The target is a DUF1904 domain-containing protein from Gammaproteobacteria. Its sequence is: MPHIRCRGMQRELVAAISETLVEQLAELTQAPAAHFTIEYIPAEFIATRFGGQAYPFIELFWFDRGQEMQDKAAQLITSVVKATAGNDVDVAIVVQPLARTGYYDNGQHY

Its site is a mostly helical surface, addressed here by an antibody Fv with these starting chains: VH: QVQLQESGPGLVKPSETLSLTCTVSGFPILPAILHWVRQAPGKGLEWLGVIFNGHVSIYNTPFTSRLTISVDTSKNQFSLKLSSVTAADTAVYYCARSEDLAFDHWGQGTLVTVSS VL: EIVLTQSPDFQSVTPKEKVTITCRASQSIDEALHWYQQKPDQSPKLLIKHASELISGIPSRFSGSGSGTDFTLTINSLEAEDAATYYCQQSYEWPPTFGQGTKLEIK

Folding the sequences together gives this model.
Amino acid sequence: MPHIRCRGMQRELVAAISETLVEQLAELTQAPAAHFTIEYIPAEFIATRFGGQAYPFIELFWFDRGQEMQDKAAQLITSVVKATAGNDVDVAIVVQPLARTGYYDNGQHY
Amino acid sequence: QVQLQESGPGLVKPSETLSLTCTVSGFPILPAILHWVRQAPGKGLEWLGVIFNGHVSIYNTPFTSRLTISVDTSKNQFSLKLSSVTAADTAVYYCARSEDLAFDHWGQGTLVTVSS
Amino acid sequence: EIVLTQSPDFQSVTPKEKVTITCRASQSIDEALHWYQQKPDQSPKLLIKHASELISGIPSRFSGSGSGTDFTLTINSLEAEDAATYYCQQSYEWPPTFGQGTKLEIK
Repeated sequence: MPHIRCRGMQRELVAAISETLVEQLAELTQAPAAHFTIEYIPAEFIATRFGGQAYPFIELFWFDRGQEMQDKAAQLITSVVKATAGNDVDVAIVVQPLARTGYYDNGQHY
Repeated sequence: QVQLQESGPGLVKPSETLSLTCTVSGFPILPAILHWVRQAPGKGLEWLGVIFNGHVSIYNTPFTSRLTISVDTSKNQFSLKLSSVTAADTAVYYCARSEDLAFDHWGQGTLVTVSS
Repeated sequence: EIVLTQSPDFQSVTPKEKVTITCRASQSIDEALHWYQQKPDQSPKLLIKHASELISGIPSRFSGSGSGTDFTLTINSLEAEDAATYYCQQSYEWPPTFGQGTKLEIK
């Protein structure tokens, strides 16, 4: 189901946005909120365009919903992060659309 | 107590822009999912659009070129602007909040008449 | 987009009777169907969400059922205050759409 991995963010920031992010993404996609998972992933950024400084880097794994809905989801994630972290924070998002047959839950694919 | 209240001019001339504001209270506006719905006199309900987190909007297809929904967090308001109106845009306009995919709270509605 | 068709369009009913209103979707929408009551000169009021979940504060004489394409709103013992127009609404995909409405009048 939708799986969101957050790098380049403090744990407290991920925790602070998690409820809003799940609620708004669930409504946008018209999918149950219980199907969403958010992970905090601690990571060291070794080299970046910001002198090695970390920045929000977010991966969204979900069943493919087309480009228009993907754009809306990426815009939504960006606005939720900026609302808490500051409008000047650069946010990067990678969307990984999955086929249903590529996701297994307890040994059964969708 | 969750409340939504529409406000704006009741009369708009053809070809001008219809502008309405919804003032909300009892819930934080940015995490809310906020909609505009209208009802022509004697007719059914027509969904116009939604705004997520003050930034991400989806508009009903007939309105994509004329409709803008925006949020002013400092005033606890979100607004509707509908450009190039005609008599067909005469309706009662409602703001509403959705939760768990249903419209759980509605404003009282405001009638907007498009007439010379 | 998903079209919702309600039946009947209008019904004149006697208090204490059982009233059934149907809503048919143009494609399967699982249980993503909600019911609203609208009295004259008032805003809509949510009665039932997700086909069968009665909203807190709504009288128990109201119930909903169905899944897929065929949905039913039932009022088991109609009261005079139930005179209103009833709308179904789907949330299965964008845009959300409403049925054309069913107007109930009390004899």

Residues are numbered sequentially along each chain, not by an antibody scheme. One helical stretch of the target presents T20, Q24, E27 and L28, followed by Q30 in a loop; another presents K72, Q75, L76, S79, V80 and A83. In VH, CDR-H1 lies along Q24 and E27, CDR-H2 spans both stretches, and CDR-H3 hydrogen-bonds to E27. From VL, CDR-L3 reaches L28 and Q30.

All structures and binding effects here are computed, and none has been checked by experiment. Each candidate makes one or more swaps in the reference, the best design so far, and is compared with it.

The first candidate, VH A32→H, ranks far lower than the starting design. The alanine only grazes target Q24, and with histidine the antibody cannot be placed reliably. This part of CDR-H1 may have room only for a small side chain.

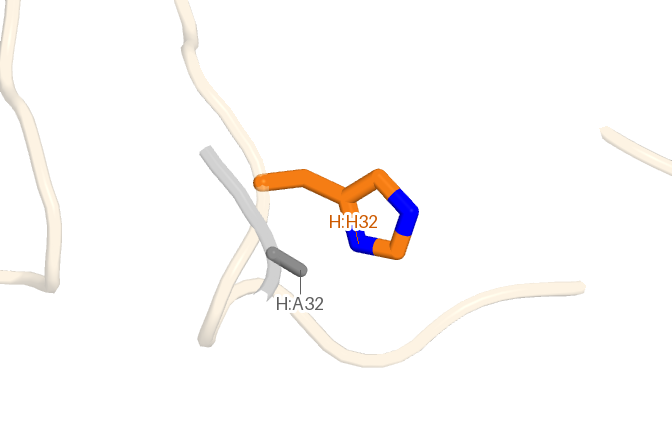
VH A32→H has no target residue near enough to draw; close-ups show the old side chain in gray, the new one in orange and target residues in blue. These views use one predicted model apiece and draw its polar contacts as dashes; some don't hold up in repeat predictions, and the text doesn't count them.

VH F52→L + VL S91→L comes out behind in the prediction. In the reference, VH F52 rests against target E27 and L28, while VL S91 skims Q30. One swap removes an aromatic ring and the other adds bulk, but the resulting complex is uncertain and neither can be blamed alone.

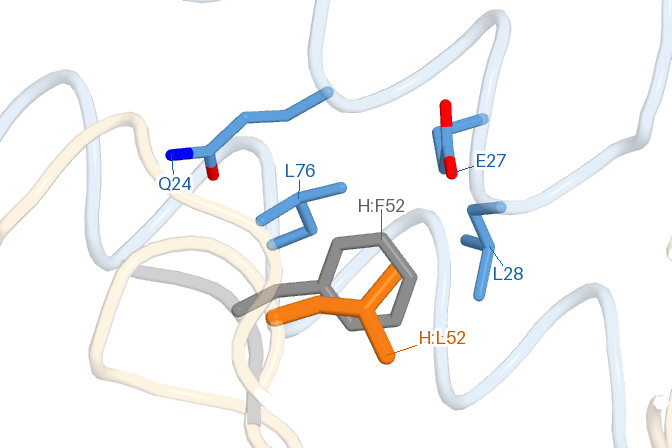
VH F52→L is overlaid on the reference pose beside target Q24, E27, L28 and L76.

VL Y92→Q is predicted to destabilize the complex severely. The tyrosine has only marginal contact with target Q30, and the glutamine version gives no dependable arrangement. The contacts do not explain so large a loss, though the ring might support the shape of CDR-L3.

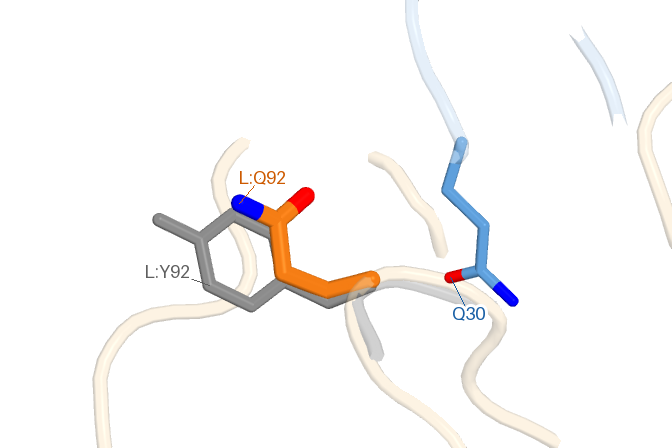
VL Y92→Q is laid onto the reference pose next to target Q30.

With VH F52→Y, the candidate ranks much lower. Tyrosine adds just a hydroxyl to the ring lying against target E27 and L28, yet the binding mode becomes uncertain. A plausible reading is that this snug space cannot accommodate an extra polar group.

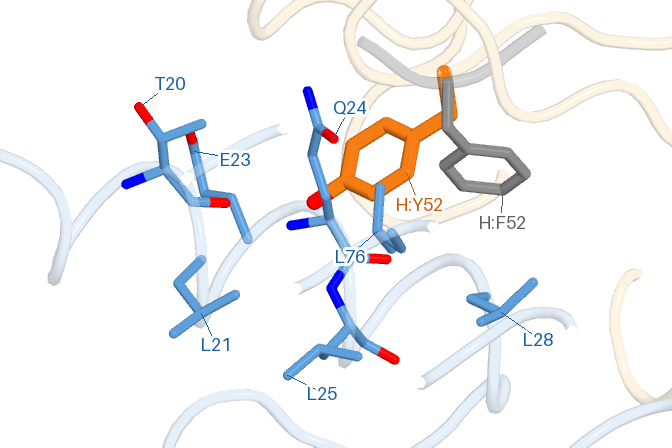
VH F52→Y is overlaid on the reference pose among target residues including Q24, L28 and L76.

VH S57→F comes out far behind. The serine hydrogen-bonds to target K72 through its backbone, which phenylalanine could also do in principle, but no trustworthy placement emerges. The large ring may disturb how this part of CDR-H2 sits.

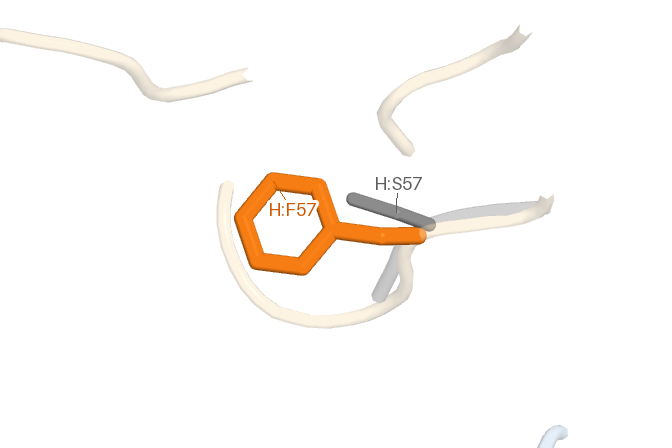
VH S57→F is shown on the reference pose, with no target residue close enough to draw.

The pair VH F52→V + VH N53→F is predicted to destabilize the complex greatly. It replaces both the ring against target E27 and L28 and an asparagine that touches Q24 and hydrogen-bonds to S79. With both changed and no reliable structure, their effects cannot be separated here.

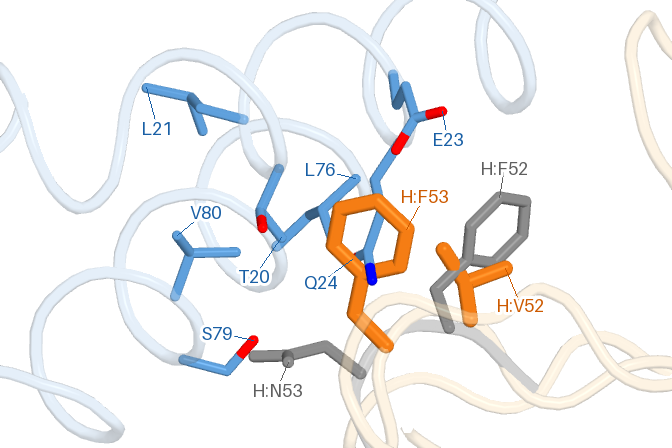
VH F52→V + VH N53→F is laid onto the reference pose near target T20, Q24, L76, S79 and V80.

Swapping VH I33→H puts the candidate far behind. Isoleucine leans on target E27, and the histidine version cannot be positioned with confidence. A flat, polar ring is probably a poor substitute for an aliphatic surface here.

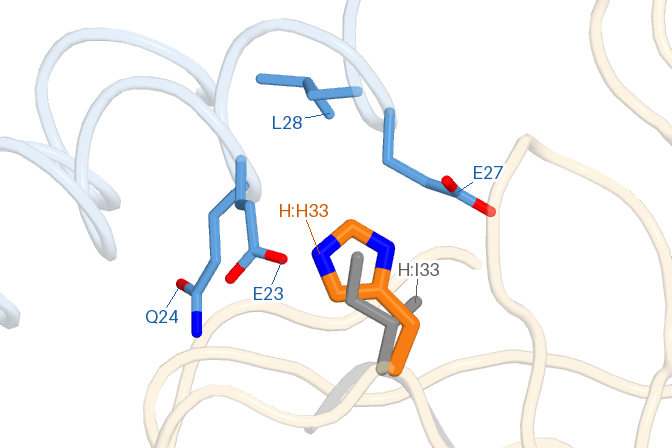
VH I33→H is overlaid on the reference pose with target E23, Q24, E27 and L28.

VH E99→R is predicted to stabilize the complex greatly, and this candidate becomes the reference. Both residues make only glancing contact with target E27 from CDR-H3, so direct contacts do not account for the gain. Charge may: replacing a negative side chain with a positive one near a glutamate could turn repulsion into attraction, even without a salt bridge.

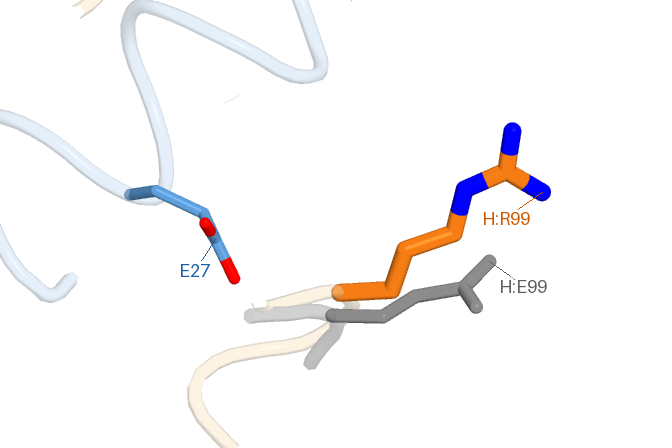
VH E99→R is shown beside target E27.

VH S57→T ranks about level with the new reference and is not kept. Both residues make the backbone hydrogen bond to target K72. Together with the phenylalanine result, this suggests that the position tolerates a small side chain better than a bulky one.

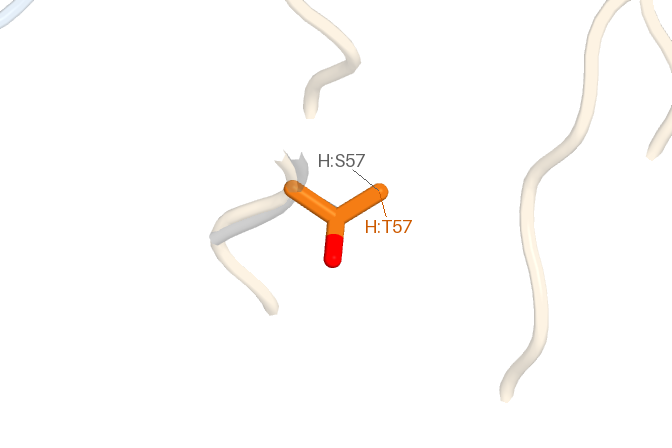
VH S57→T appears with no target residue within drawing range.

For VH F52→K, the predicted result is a large destabilization. In the current reference the ring contacts target E27, L28 and L76; with lysine, the placement is unresolved. A positive charge near E27 apparently cannot make up for lost hydrophobic contact with the leucines.

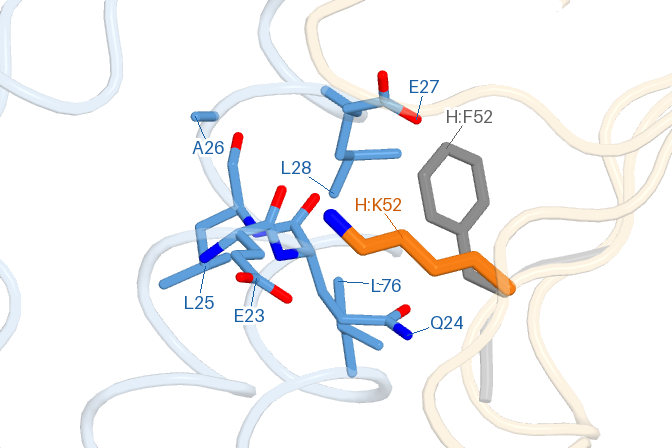
VH F52→K is laid onto the reference pose among target residues including Q24, E27, L28 and L76.

On its own, VH N53→F comes out ahead and is carried forward. The asparagine hydrogen-bonds to target S79 and, through its backbone, to Q24, while touching V80. Phenylalanine instead spreads across T20, Q24, L76, S79, V80 and A83, bridging both helical stretches. Covering this partly hydrophobic patch seems to outweigh the lost hydrogen bonds, which also include those from the backbones of VL E93 and VL W94 to target Q30.

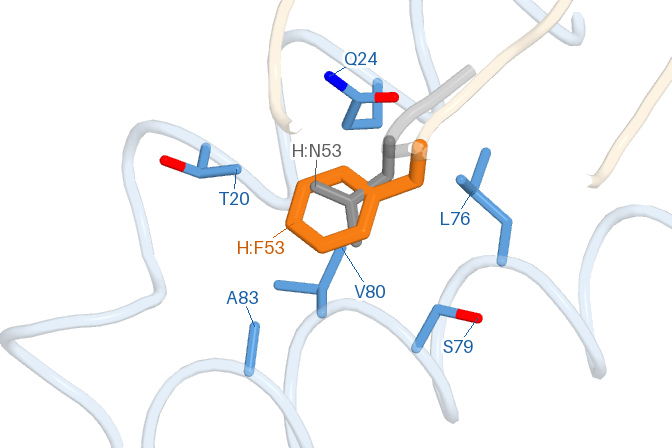
VH N53→F is shown with target T20, Q24, L76, S79, V80 and A83.

VH L30→M leaves the ranking essentially unchanged, so the reference stands. Leucine now only brushes target A83, and methionine finds no consistent partner. Neither side chain appears to contribute much at this edge of the interface.

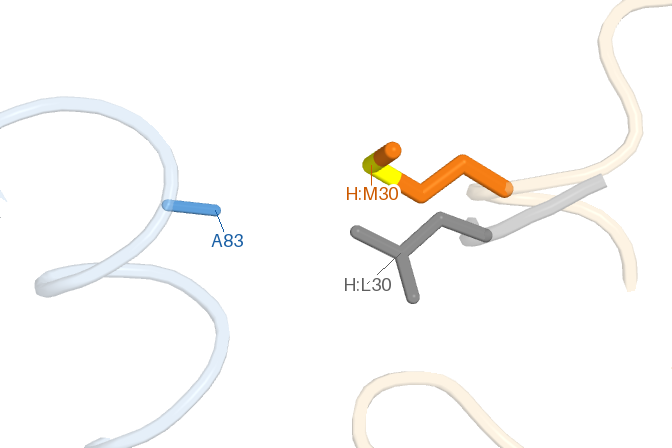
VH L30→M is shown near target A83.

VH F52→V, made with VH F53 already in place, ranks far lower. Valine touches target Q24 and L76 but loses the ring's contacts with E27 and L28, and VH V56 loses its contact with target Q75. Valine seems too short to fill the space. This also points to it as the likely liability in the earlier pairing with VH N53→F.

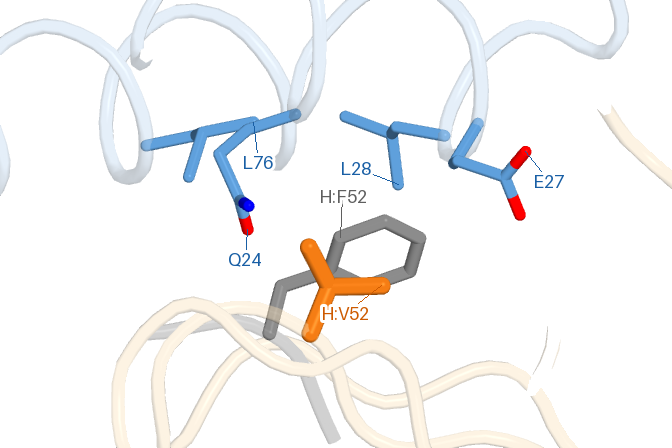
VH F52→V is shown with target Q24, E27, L28 and L76.

VL E93→D comes out about even and is not adopted. Glutamate has only a faint contact with target Q30 in this reference, whereas aspartate makes a backbone hydrogen bond to it. The charge is conserved, and an added hydrogen bond in a model need not bring a better ranking.

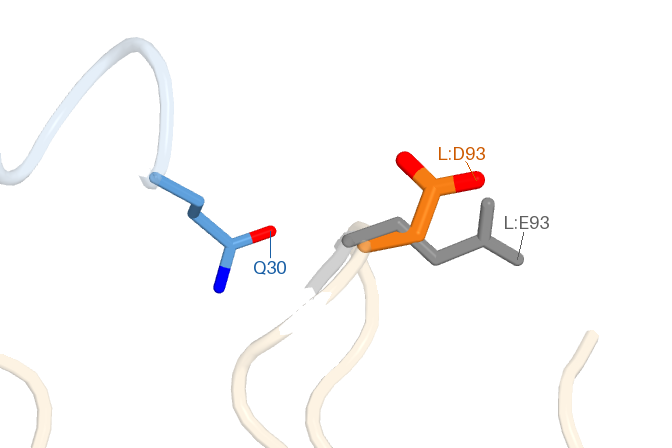
VL E93→D is shown beside target Q30.

The VH P31→L candidate ranks lower. Its backbone hydrogen bond to target Q24 survives and VH F53 gains one to the same residue, but VH F52 loses contact with target L76. Proline's rigidity may help hold CDR-H1 and its neighbors in a favorable shape.

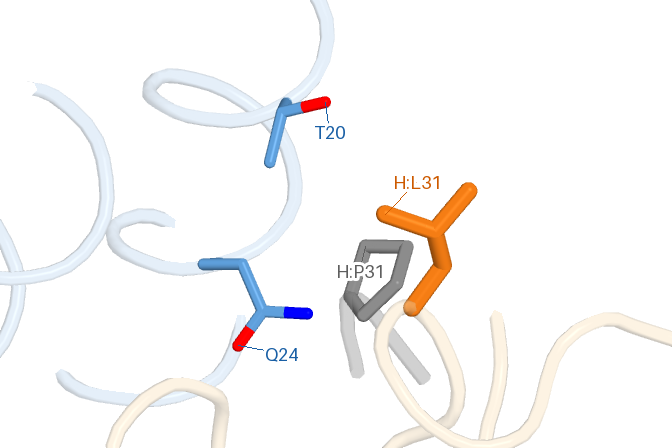
VH P31→L is shown with target T20 and Q24.

VH H55→G + VH S57→T is predicted to stabilize the complex, and both swaps are kept. Glycine gives up the histidine's hydrogen bond to target S79 and makes no lasting contact, while threonine retains the backbone bond to K72. VH F53 gains a backbone hydrogen bond to target Q24, and both VH F52 and VH F53 lose contact with L76. These exchanges do not clearly explain the gain. Since threonine alone is neutral on an earlier reference, glycine may be easing the CDR-H2 turn, but it is never tested alone and the credit stays with the pair.

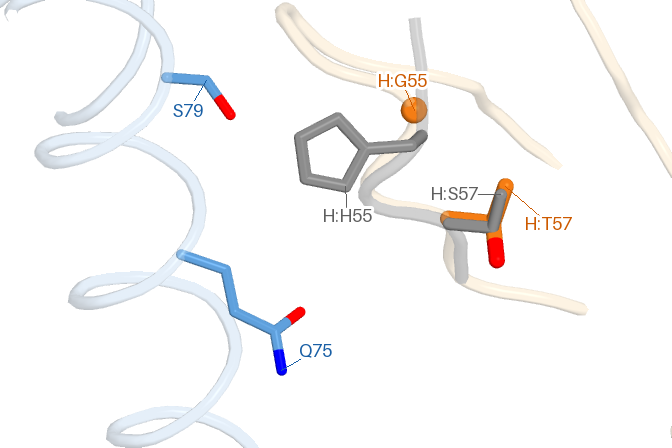
VH H55→G + VH S57→T is shown with target Q75 and S79.

That candidate is the best overall. It carries VH N53→F + VH H55→G + VH S57→T + VH E99→R with VL unchanged, ranks far higher than the start, and has a confidently predicted interface. Its chains are: VH: QVQLQESGPGLVKPSETLSLTCTVSGFPILPAILHWVRQAPGKGLEWLGVIFFGGVTIYNTPFTSRLTISVDTSKNQFSLKLSSVTAADTAVYYCARSRDLAFDHWGQGTLVTVSS VL: EIVLTQSPDFQSVTPKEKVTITCRASQSIDEALHWYQQKPDQSPKLLIKHASELISGIPSRFSGSGSGTDFTLTINSLEAEDAATYYCQQSYEWPPTFGQGTKLEIK

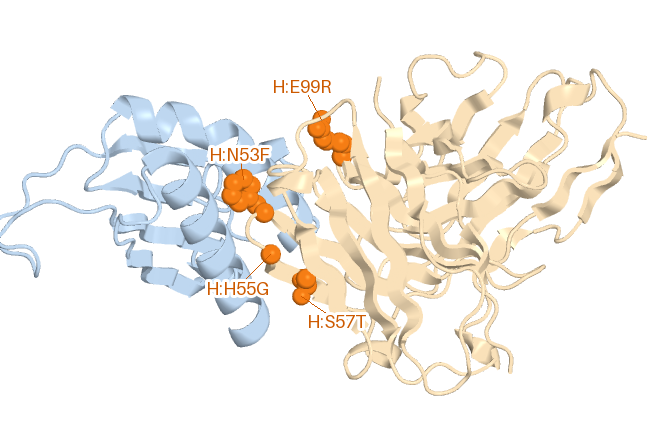
The whole final complex shows the target in pale blue, the antibody in pale orange and the side chains that differ from the start as orange spheres.

Against this target, the predictions favor adjacent phenylalanines in CDR-H2: VH F52 against target E27 and L28, and VH F53 across T20, Q24, S79, V80 and A83. Aliphatic side chains flank them, with VH I33 on target Q24 and E27, VH V56 on K72, Q75 and L76, and VH I58 on K72. The aromatic VL W94 covers target L28 and Q30.

Target E27 is the polar anchor, hydrogen-bonded by VH S98 and the backbones of VH D100 and VH L101, and arginine is strongly preferred to glutamate at nearby VH 99. Backbone bonds also link VH P31 to target Q24 and VH T57 to target K72. Proline is favored over leucine at VH 31, and glycine at VH 55 is favored in combination with threonine at VH 57.

The predictions argue against tyrosine, valine or lysine at VH 52, histidine at VH 32 or VH 33, phenylalanine at VH 57, and glutamine at VL 92. Conservative swaps at the peripheral VH 30 and VL 93 make little predicted difference.